# Pairing with an exposed strand edge on a Desulfovibrio N-acetyltransferase domain: a 64-residue minibinder

The target is an N-acetyltransferase domain-containing protein from Desulfovibrio. The site poses a mixed chemical problem. One part is a strand whose backbone can hydrogen-bond with a partner strand; beside it lies a helical surface of phenylalanines and histidines, with charged side chains at its margin. A binder must satisfy the backbone, cover greasy surface and match scattered charge at once. The structures and the outcomes below are all computed, and no experiment stands behind them.

Target sequence: MPDAQPSTFTVLAHIPGVRTLTEERLAELWFRLSDERLVESLFHDGGVRNVGEFIAFMESGKVYCYAVYLEGVAVAFTWLNNFAGRAAMIHFAVLAAGRGVKAEVGRFVVHFLLHGRDSGGNYCLDALYGLTPEPYAHVLRFIRRLGFRRMGSIPGAVVIRKMEDEPPRYVGGIVSVCTRESMEMLKR

Starting minibinder sequence: MKYDQLVIHAVPDPEDPDEWVYIPILIDKDGNAEISKSDKYDVELEKDENGKVIKVTAKPKPKQ

Predicted complex (target, then binder):
């Protein structure tokens, strides 16, 4: 059986100036992330702890948020921030409904973000980068399959704060980068 | 802004199994949709009770 049967996806783009997701839909997503125990790893610095803070974060004007659907069911949620020239930091969660097709969903999300074009027909981005806390280094195996390459580690680059009243912990941050070229190299 | 929603329907590229054809759909506050022209697919929209698009279906156009 072939392993690479591409699926049809629908993406709801909630970006500055285009509020595709209502507050109700953003709240539903928050509680879904919370119920699936994804919040702690996605917001490990303690900056987003509840639904109100999540909505404010997503509507800050600095976040490009995308909800990904397969056959009417939300399978992934991804957002971009920390733009640097033509690169952006990617954050990515596969929801429980997407677990059985995690690699395909991940490959789609990375492809989608790197192949978006502006009104002039130019690519919007040239690179996606991630900053992975060293305690979560197991994530690197998965994202390597998506075309991410490890570029190095920055000591102390990541803040981990479990509780609002606890002191922050600083751990190393692993930098990984994905480009259209690195995705093409996966195809051979 | 002119648009209330941005929905992108991504269908497999019939010529390359590792690629997608992206069909952006811009929806204004009145519910009017501006769909990028596709010579390969007819596109249908499903909306929730608040008028937000929740599903996009692409049907291949008949052969010429």
């Amino acid at each position: 059986m072939p392993d690479a049967q591409p699926s049809t996806f629908t993406v709801l783009a909630h970006i500055p100036g285009v509020r595709t997701l209502t507050e109700e839909r953003l709240a539903e997503l928050w509680f879904r992330l919370s119920d699936e125990r994804l919040v702690e790893s996605l917001f490990h610095d303690g900056g987003v702890r509840n639904v109100g803070e999540f909505i404010a974060f997503m509507e800050s004007g600095k976040v490009y948020c995308y909800a990904v659907y397969l056959e009417g069911v939300a399978v992934a949620f991804t957002w971009l921030n920390n733009f640097a020239g033509r690169a952006a930091m990617i954050h990515f969660a596969v929801l429980a409904a997407g677990r059985g097709v995690k690699a395909e969903v991940g490959r789609f999300v990375v492809h989608f973000l790197l192949h978006g074009r502006d009104s002039g027909g130019n690519y919007c981005l040239d690179a996606l980068y991630g900053l992975t806390p060293e305690p979560y280094a197991h994530v690197l195996r998965f994202i390597r399959r998506l075309g991410f390459r490890r570029m190095g580690s920055i000591p102390g680059a990541v803040v981990i704060r479990k509780m609002e009243d606890e002191p922050p912990r600083y751990v190393g941050g692993i930098v990984s980068v994905c480009t259209r070229e690195s995705m093409e190299m996966l195809k051979r | 802004m002119k648009y209330d929603q941005l929905v992108i329907h991504a269908v497999p590229d019939p010529e390359d199994p590792d690629e997608w054809v992206y069909i952006p759909i811009l929806i204004d506050k009145d519910g009017n949709a501006e769909i990028s022209k596709s010579d390969k697919y007819d596109v249908e929209l499903e909306k929730d009770e608040n008028g937000k698009v929740i599903k996009v279906t692409a049907k291949p156009k008949p052969k010429q």

In the starting model, binder strand 1 (Q5 to P12) ran along target strand F9 to A13. Binder residues W20 and Y22, on strand 2, covered target F108, H111 and F112, while binder D16 and E19 formed salt bridges with target K187. This was the first working design.

## Trial 1: L6->K

The single change L6->K, in binder strand 1, was predicted to reduce affinity greatly, so the starting sequence was kept. L6 had paired backbone to backbone with target A13, rested its side chain there and made a backbone hydrogen bond to T20. K6 kept only the bond to T20. A charged side chain probably suits this apolar spot poorly.

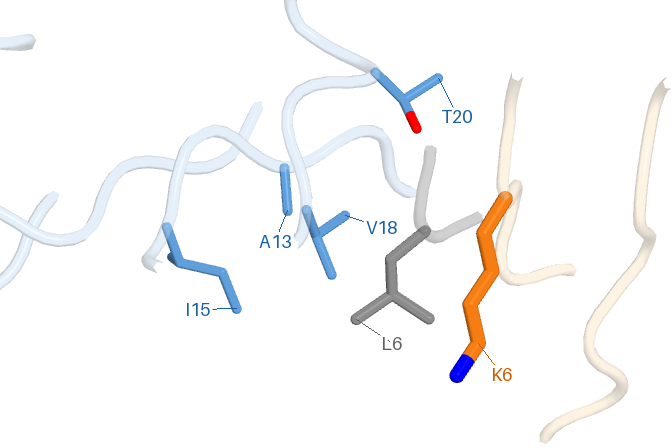
Close-up of L6->K, with the old side chain in gray, the new one in orange and target residues A13, I15, V18 and T20 in blue. These views use one predicted model apiece and draw its polar contacts as dashes; the description keeps to bonds found in a majority of the models.

## Trial 2: Q5->K and V7->D

Two changes in strand 1, Q5->K and V7->D, were made together. Computed binding went down sharply, and neither was carried forward. Q5 had lain against target T20 and V7 against target L12; with both replaced, no reliable placement of the binder was modelled. A likely contributor is the acidic side chain put where valine had met leucine, but the pair was not separated.

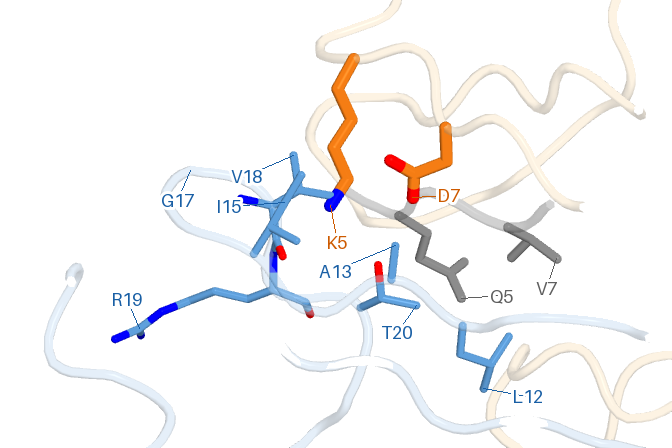
Close-up of Q5->K and V7->D, laid onto the earlier design's pose, with target residues L12, A13, I15, G17, V18, R19 and T20.

## Trial 3: E19->Y

Changing loop residue E19->Y left predicted affinity about level, and the working design stayed as it was. E19 had hydrogen-bonded to target H111 and bridged to K187, though with the like charge of target E184 nearby. Y19 lost those polar links but lay against both H111 and K187. Aromatic contact may have offset the lost charge pairing.

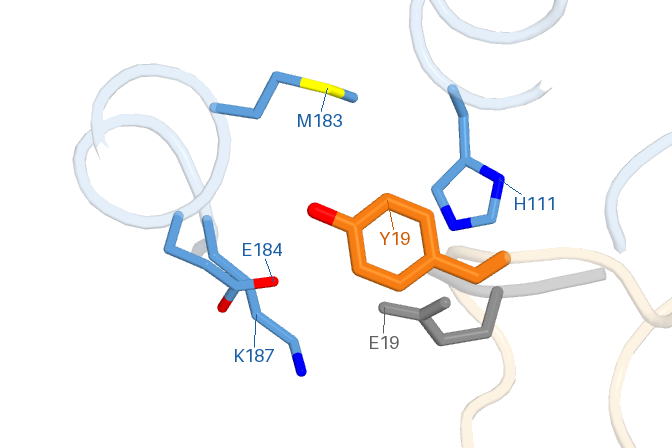
Close-up of E19->Y, with target residues H111, M183, E184 and K187.

## Trial 4: Y22->F and I54->L

Here Y22->F, in strand 2, was joined by I54->L, in strand 5. Predicted affinity hardly moved, and the working design was retained. Y22 had touched target F108, H111 and F112, with hydrogen bonds to H111 and to the backbone of F112. F22 gave up those bonds yet still covered H111 and F112, and reached H115. Residue 54 had no steady target contact in either form. The retained aromatic ring may explain why so little changed.

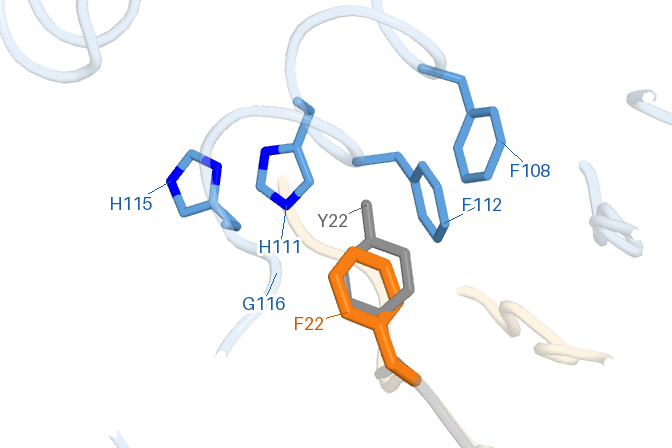
Close-up of Y22->F, with target residues F108, H111, F112, H115 and G116.

## Trial 5: P12->L

With P12->L, at the end of strand 1, the prediction was again near parity, and P12 remained in the working design. The proline had touched target P6, S7 and T8; the leucine kept only P6. Elsewhere, binder D16 lost its salt bridge with K187 and W20 its hydrogen bond to the backbone of S7. The contacts alone would suggest a loss, so they do not explain the level result.

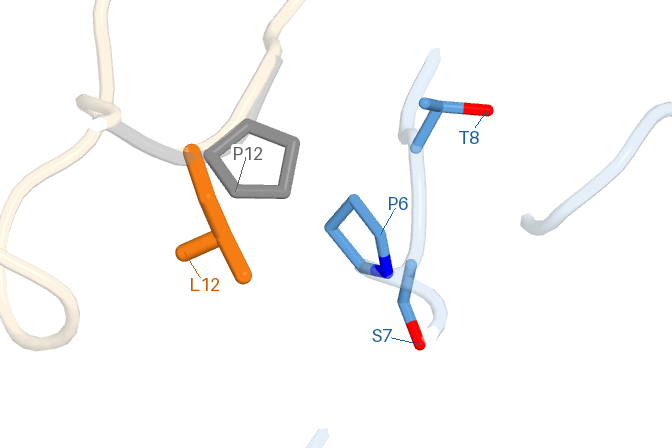
Close-up of P12->L, with target residues P6, S7 and T8.

## Trial 6: L6->M and I54->L

L6->M was combined with I54->L. Computed binding stayed essentially where it was, and neither change was adopted. M6 reproduced every contact of L6: the backbone pairing with target A13, the side-chain contact there and the backbone bond to T20. Methionine is also uncharged and largely apolar, which probably accounts for its being tolerated where lysine was not.

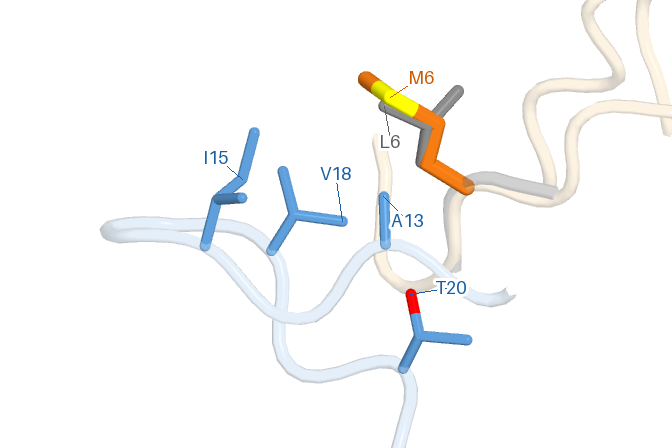
Close-up of L6->M, with target residues A13, I15, V18 and T20.

## Trial 7: A10->P

The lone change A10->P, in strand 1, is expected to reduce affinity by a large margin; A10 was kept. The alanine had paired backbone to backbone with target F9 and touched F9 and F108. With proline, no dependable pose emerged. Proline lacks the backbone N-H of other residues, so poorer strand pairing is a reasonable inference.

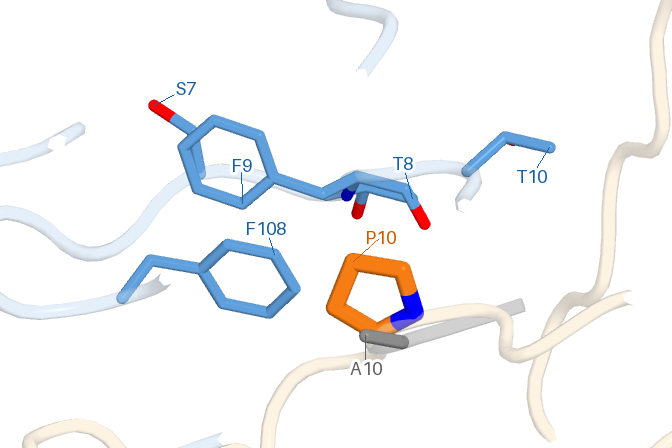
Close-up of A10->P, laid onto the earlier design's pose, with target residues S7, T8, F9, T10 and F108.

## Trial 8: M1->L

M1->L, at the binder's start, brought no real shift in predicted affinity, and the working design was unchanged. M1 had no steady contact with the target, and L1 made only a faint one with G17. A salt bridge between binder D18 and target R107 also appeared. A swap between two apolar side chains at the fringe would be expected to matter little.

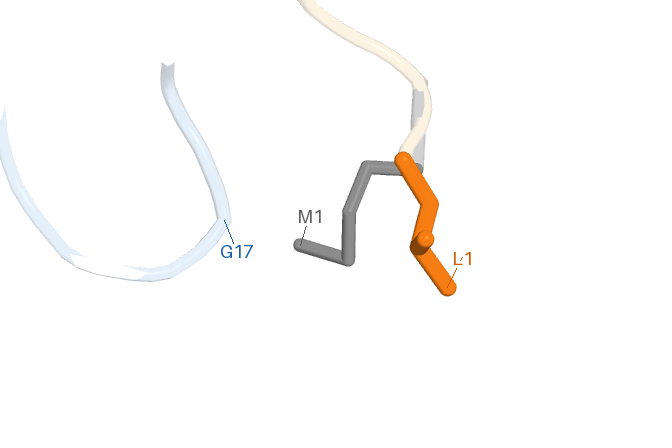
Close-up of M1->L, with target residue G17.

## Trial 9: V7->W and Y22->L

V7->W was made alongside Y22->L. The two together came out about even with the working design in predicted affinity and were not carried forward. W7 extended V7's contact with target L12 to T10 and T20. L22 lost the hydrogen bonds and the F108 and H111 contacts of Y22, keeping F112 and gaining H115. Broader contact at one position may have balanced loss at the other, but neither effect was isolated.

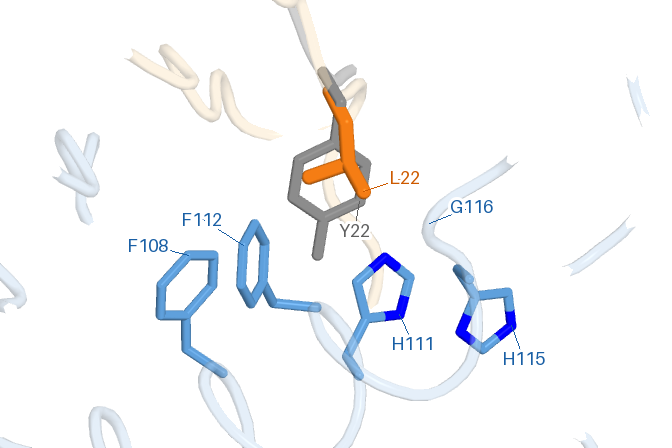
Close-up of Y22->L, with target residues F108, H111, F112, H115 and G116.

## Trial 10: Q5->W and L6->S

Neighbors in strand 1 changed together: Q5->W and L6->S. Predicted affinity was far lower, and the working design stood. No trustworthy pose retained Q5's contact with target T20 or L6's contacts with A13 and T20. Serine is small and polar, so losing apolar cover at A13 may have contributed; the share due to W5 is unknown.

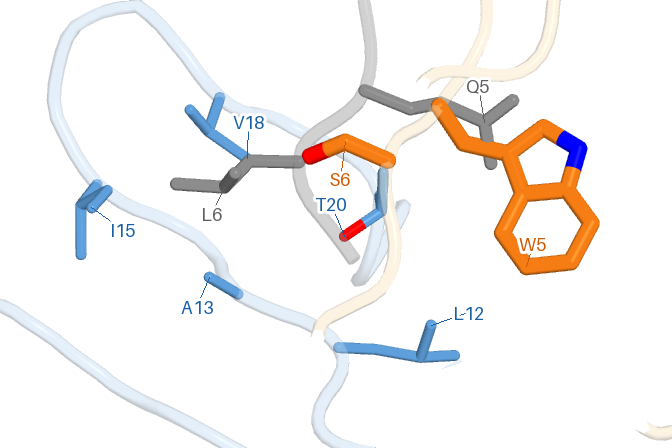
Close-up of L6->S and Q5->W, with target residues L12, A13, I15, V18 and T20.

## Trial 11: A10->N and D18->E

A10->N, in strand 1, came with D18->E, in the loop. Computed binding dropped steeply, and both were left out. A10 had paired with target F9 and touched F108, while D18 had lain against K187; neither set of contacts survived in a confident model. Asparagine is bulkier and more polar than alanine, a plausible handicap beside two phenylalanines. D18->E preserved the charge, but its effect cannot be separated.

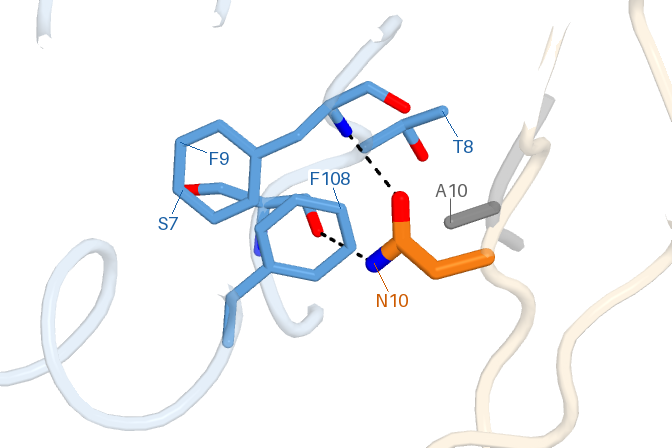
Close-up of A10->N, with target residues S7, T8, F9 and F108.

## Trial 12: H9->V and K47->L

H9->V, in strand 1, was paired with K47->L, in strand 4. Predicted affinity was higher, and both changes entered the working design. H9 had touched target T8 and hydrogen-bonded to T10; V9 made only light contact with T8 and F9. Residue 47 met nothing on the target before or after. Elsewhere, binder V53 gained contact with L12 and a backbone hydrogen bond to R25. Those gains fit the improvement, but which change produced it is unresolved.

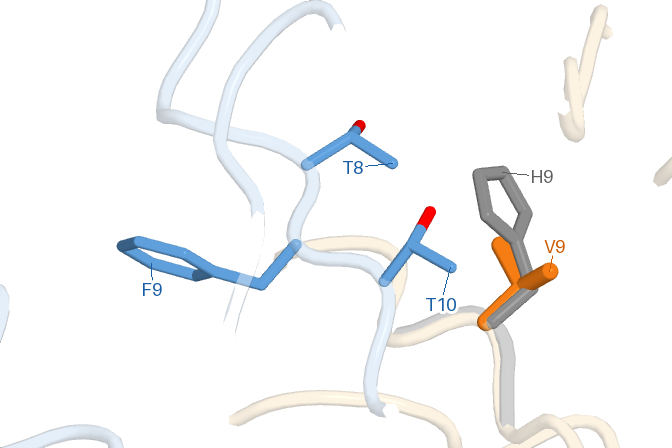
Close-up of H9->V, with target residues T8, F9 and T10.

## Trial 13: K52->R

On that updated design, the single loop change K52->R is expected to enhance affinity, and R52 was carried forward. The K52 side chain had hydrogen-bonded to the backbone of target R19 and lain against T22. R52 kept both contacts and added a hydrogen bond to the backbone of T20. Arginine can form more hydrogen bonds than lysine, which likely helped.

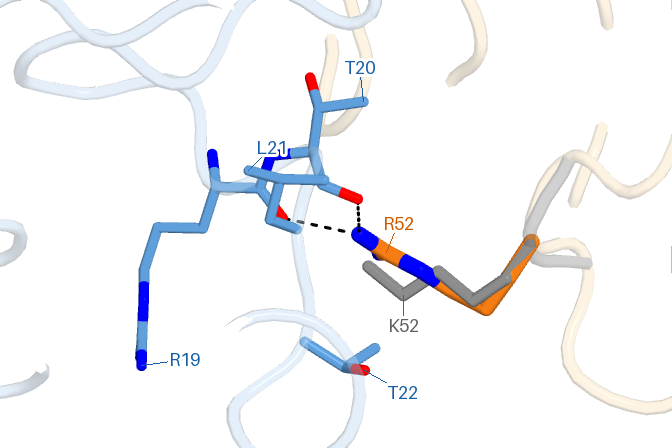
Close-up of K52->R, with target residues R19, T20, L21 and T22.

## Trial 14: I8->V and I54->V

Two isoleucines were shortened, I8->V in strand 1 and I54->V in strand 5. The prediction was practically unchanged, so both isoleucines stayed. V8 kept the backbone pairing with target V11 and the contact with F112; position 54 again had no steady contact. Valine is slightly smaller but equally apolar, consistent with the small effect.

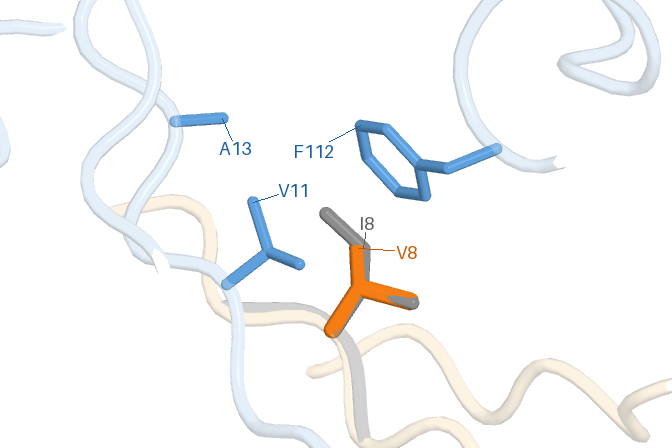
Close-up of I8->V, with target residues V11, A13 and F112.

## Trial 15: Y3->W and R52->K

Y3->W was tested with R52->K, which restored the earlier lysine. Predicted affinity was about equal to that of the working design, which kept Y3 and R52. W3 touched target G17 and V18 as lightly as Y3 had. K52 still met T22 but lost the hydrogen bonds to the backbone of R19 and T20. The level result leaves the value of R52 less certain, unless W3 compensated.

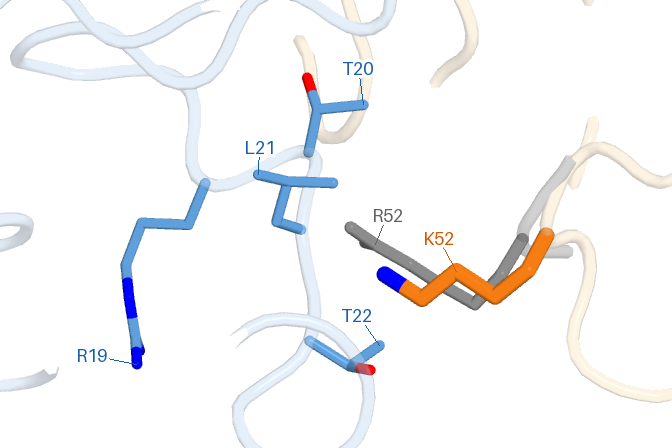
Close-up of R52->K, with target residues R19, T20, L21 and T22.

## Trial 16: V9->H and P24->E

V9->H, restoring the original histidine, was joined by P24->E in strand 2. Computed binding went up, and both changes were accepted. H9 regained its contact with target T8 and its hydrogen bond to T10. E24, like P24, had no steady contact. Some contacts weakened elsewhere, including that of binder V53 with L12. The recovered polar link may have helped, but the contribution of E24 is unknown.

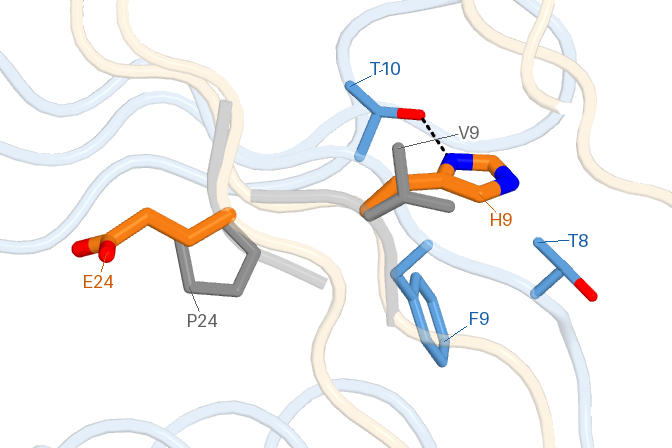
Close-up of V9->H and P24->E, with target residues T8, F9 and T10.

## The final design

The design from trial 16 was the overall best, with predicted affinity far higher than the start's. It differs from the starting sequence by P24->E, K47->L and K52->R, with H9 back in place.

Final minibinder sequence: MKYDQLVIHAVPDPEDPDEWVYIEILIDKDGNAEISKSDKYDVELELDENGRVIKVTAKPKPKQ

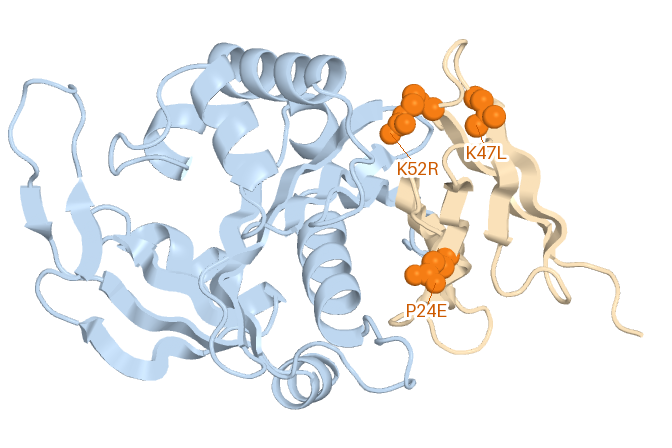
The whole final complex, with the target in pale blue, the binder in pale orange and the side chains that differ from the start as orange spheres.

## What this target wants from a binder

The predictions favor a binder strand that pairs with target F9, V11 and A13 through positions 10, 8 and 6. Position 6 wants an uncharged, apolar side chain: leucine and methionine served, lysine alone was costly, and serine failed in company with Q5->W. Position 8 accepted isoleucine or valine. Position 10 favors small alanine; proline alone was very damaging, and asparagine was too when combined with D18->E.

At position 7, valine or tryptophan against L12 looks safer than aspartate, though each replacement was tested with another change. Position 22 should cover the F112 region with an apolar or aromatic side chain; the tyrosine's hydrogen bonds appear dispensable. Position 19 tolerated either an acid facing K187 or a tyrosine, and position 12 either proline or leucine.

Arginine at position 52, reaching the backbone of R19 and T20, is favored with some reservation, since lysine drew level when Y3->W came with it. Position 9 remains open: valine and histidine each arrived in a pair that improved the prediction. Leucine at 47 and glutamate at 24 touch nothing on the target, so any benefit from them is unexplained. Above all, the predictions advise against charge at position 6 and against disturbing the strand pairing at position 10.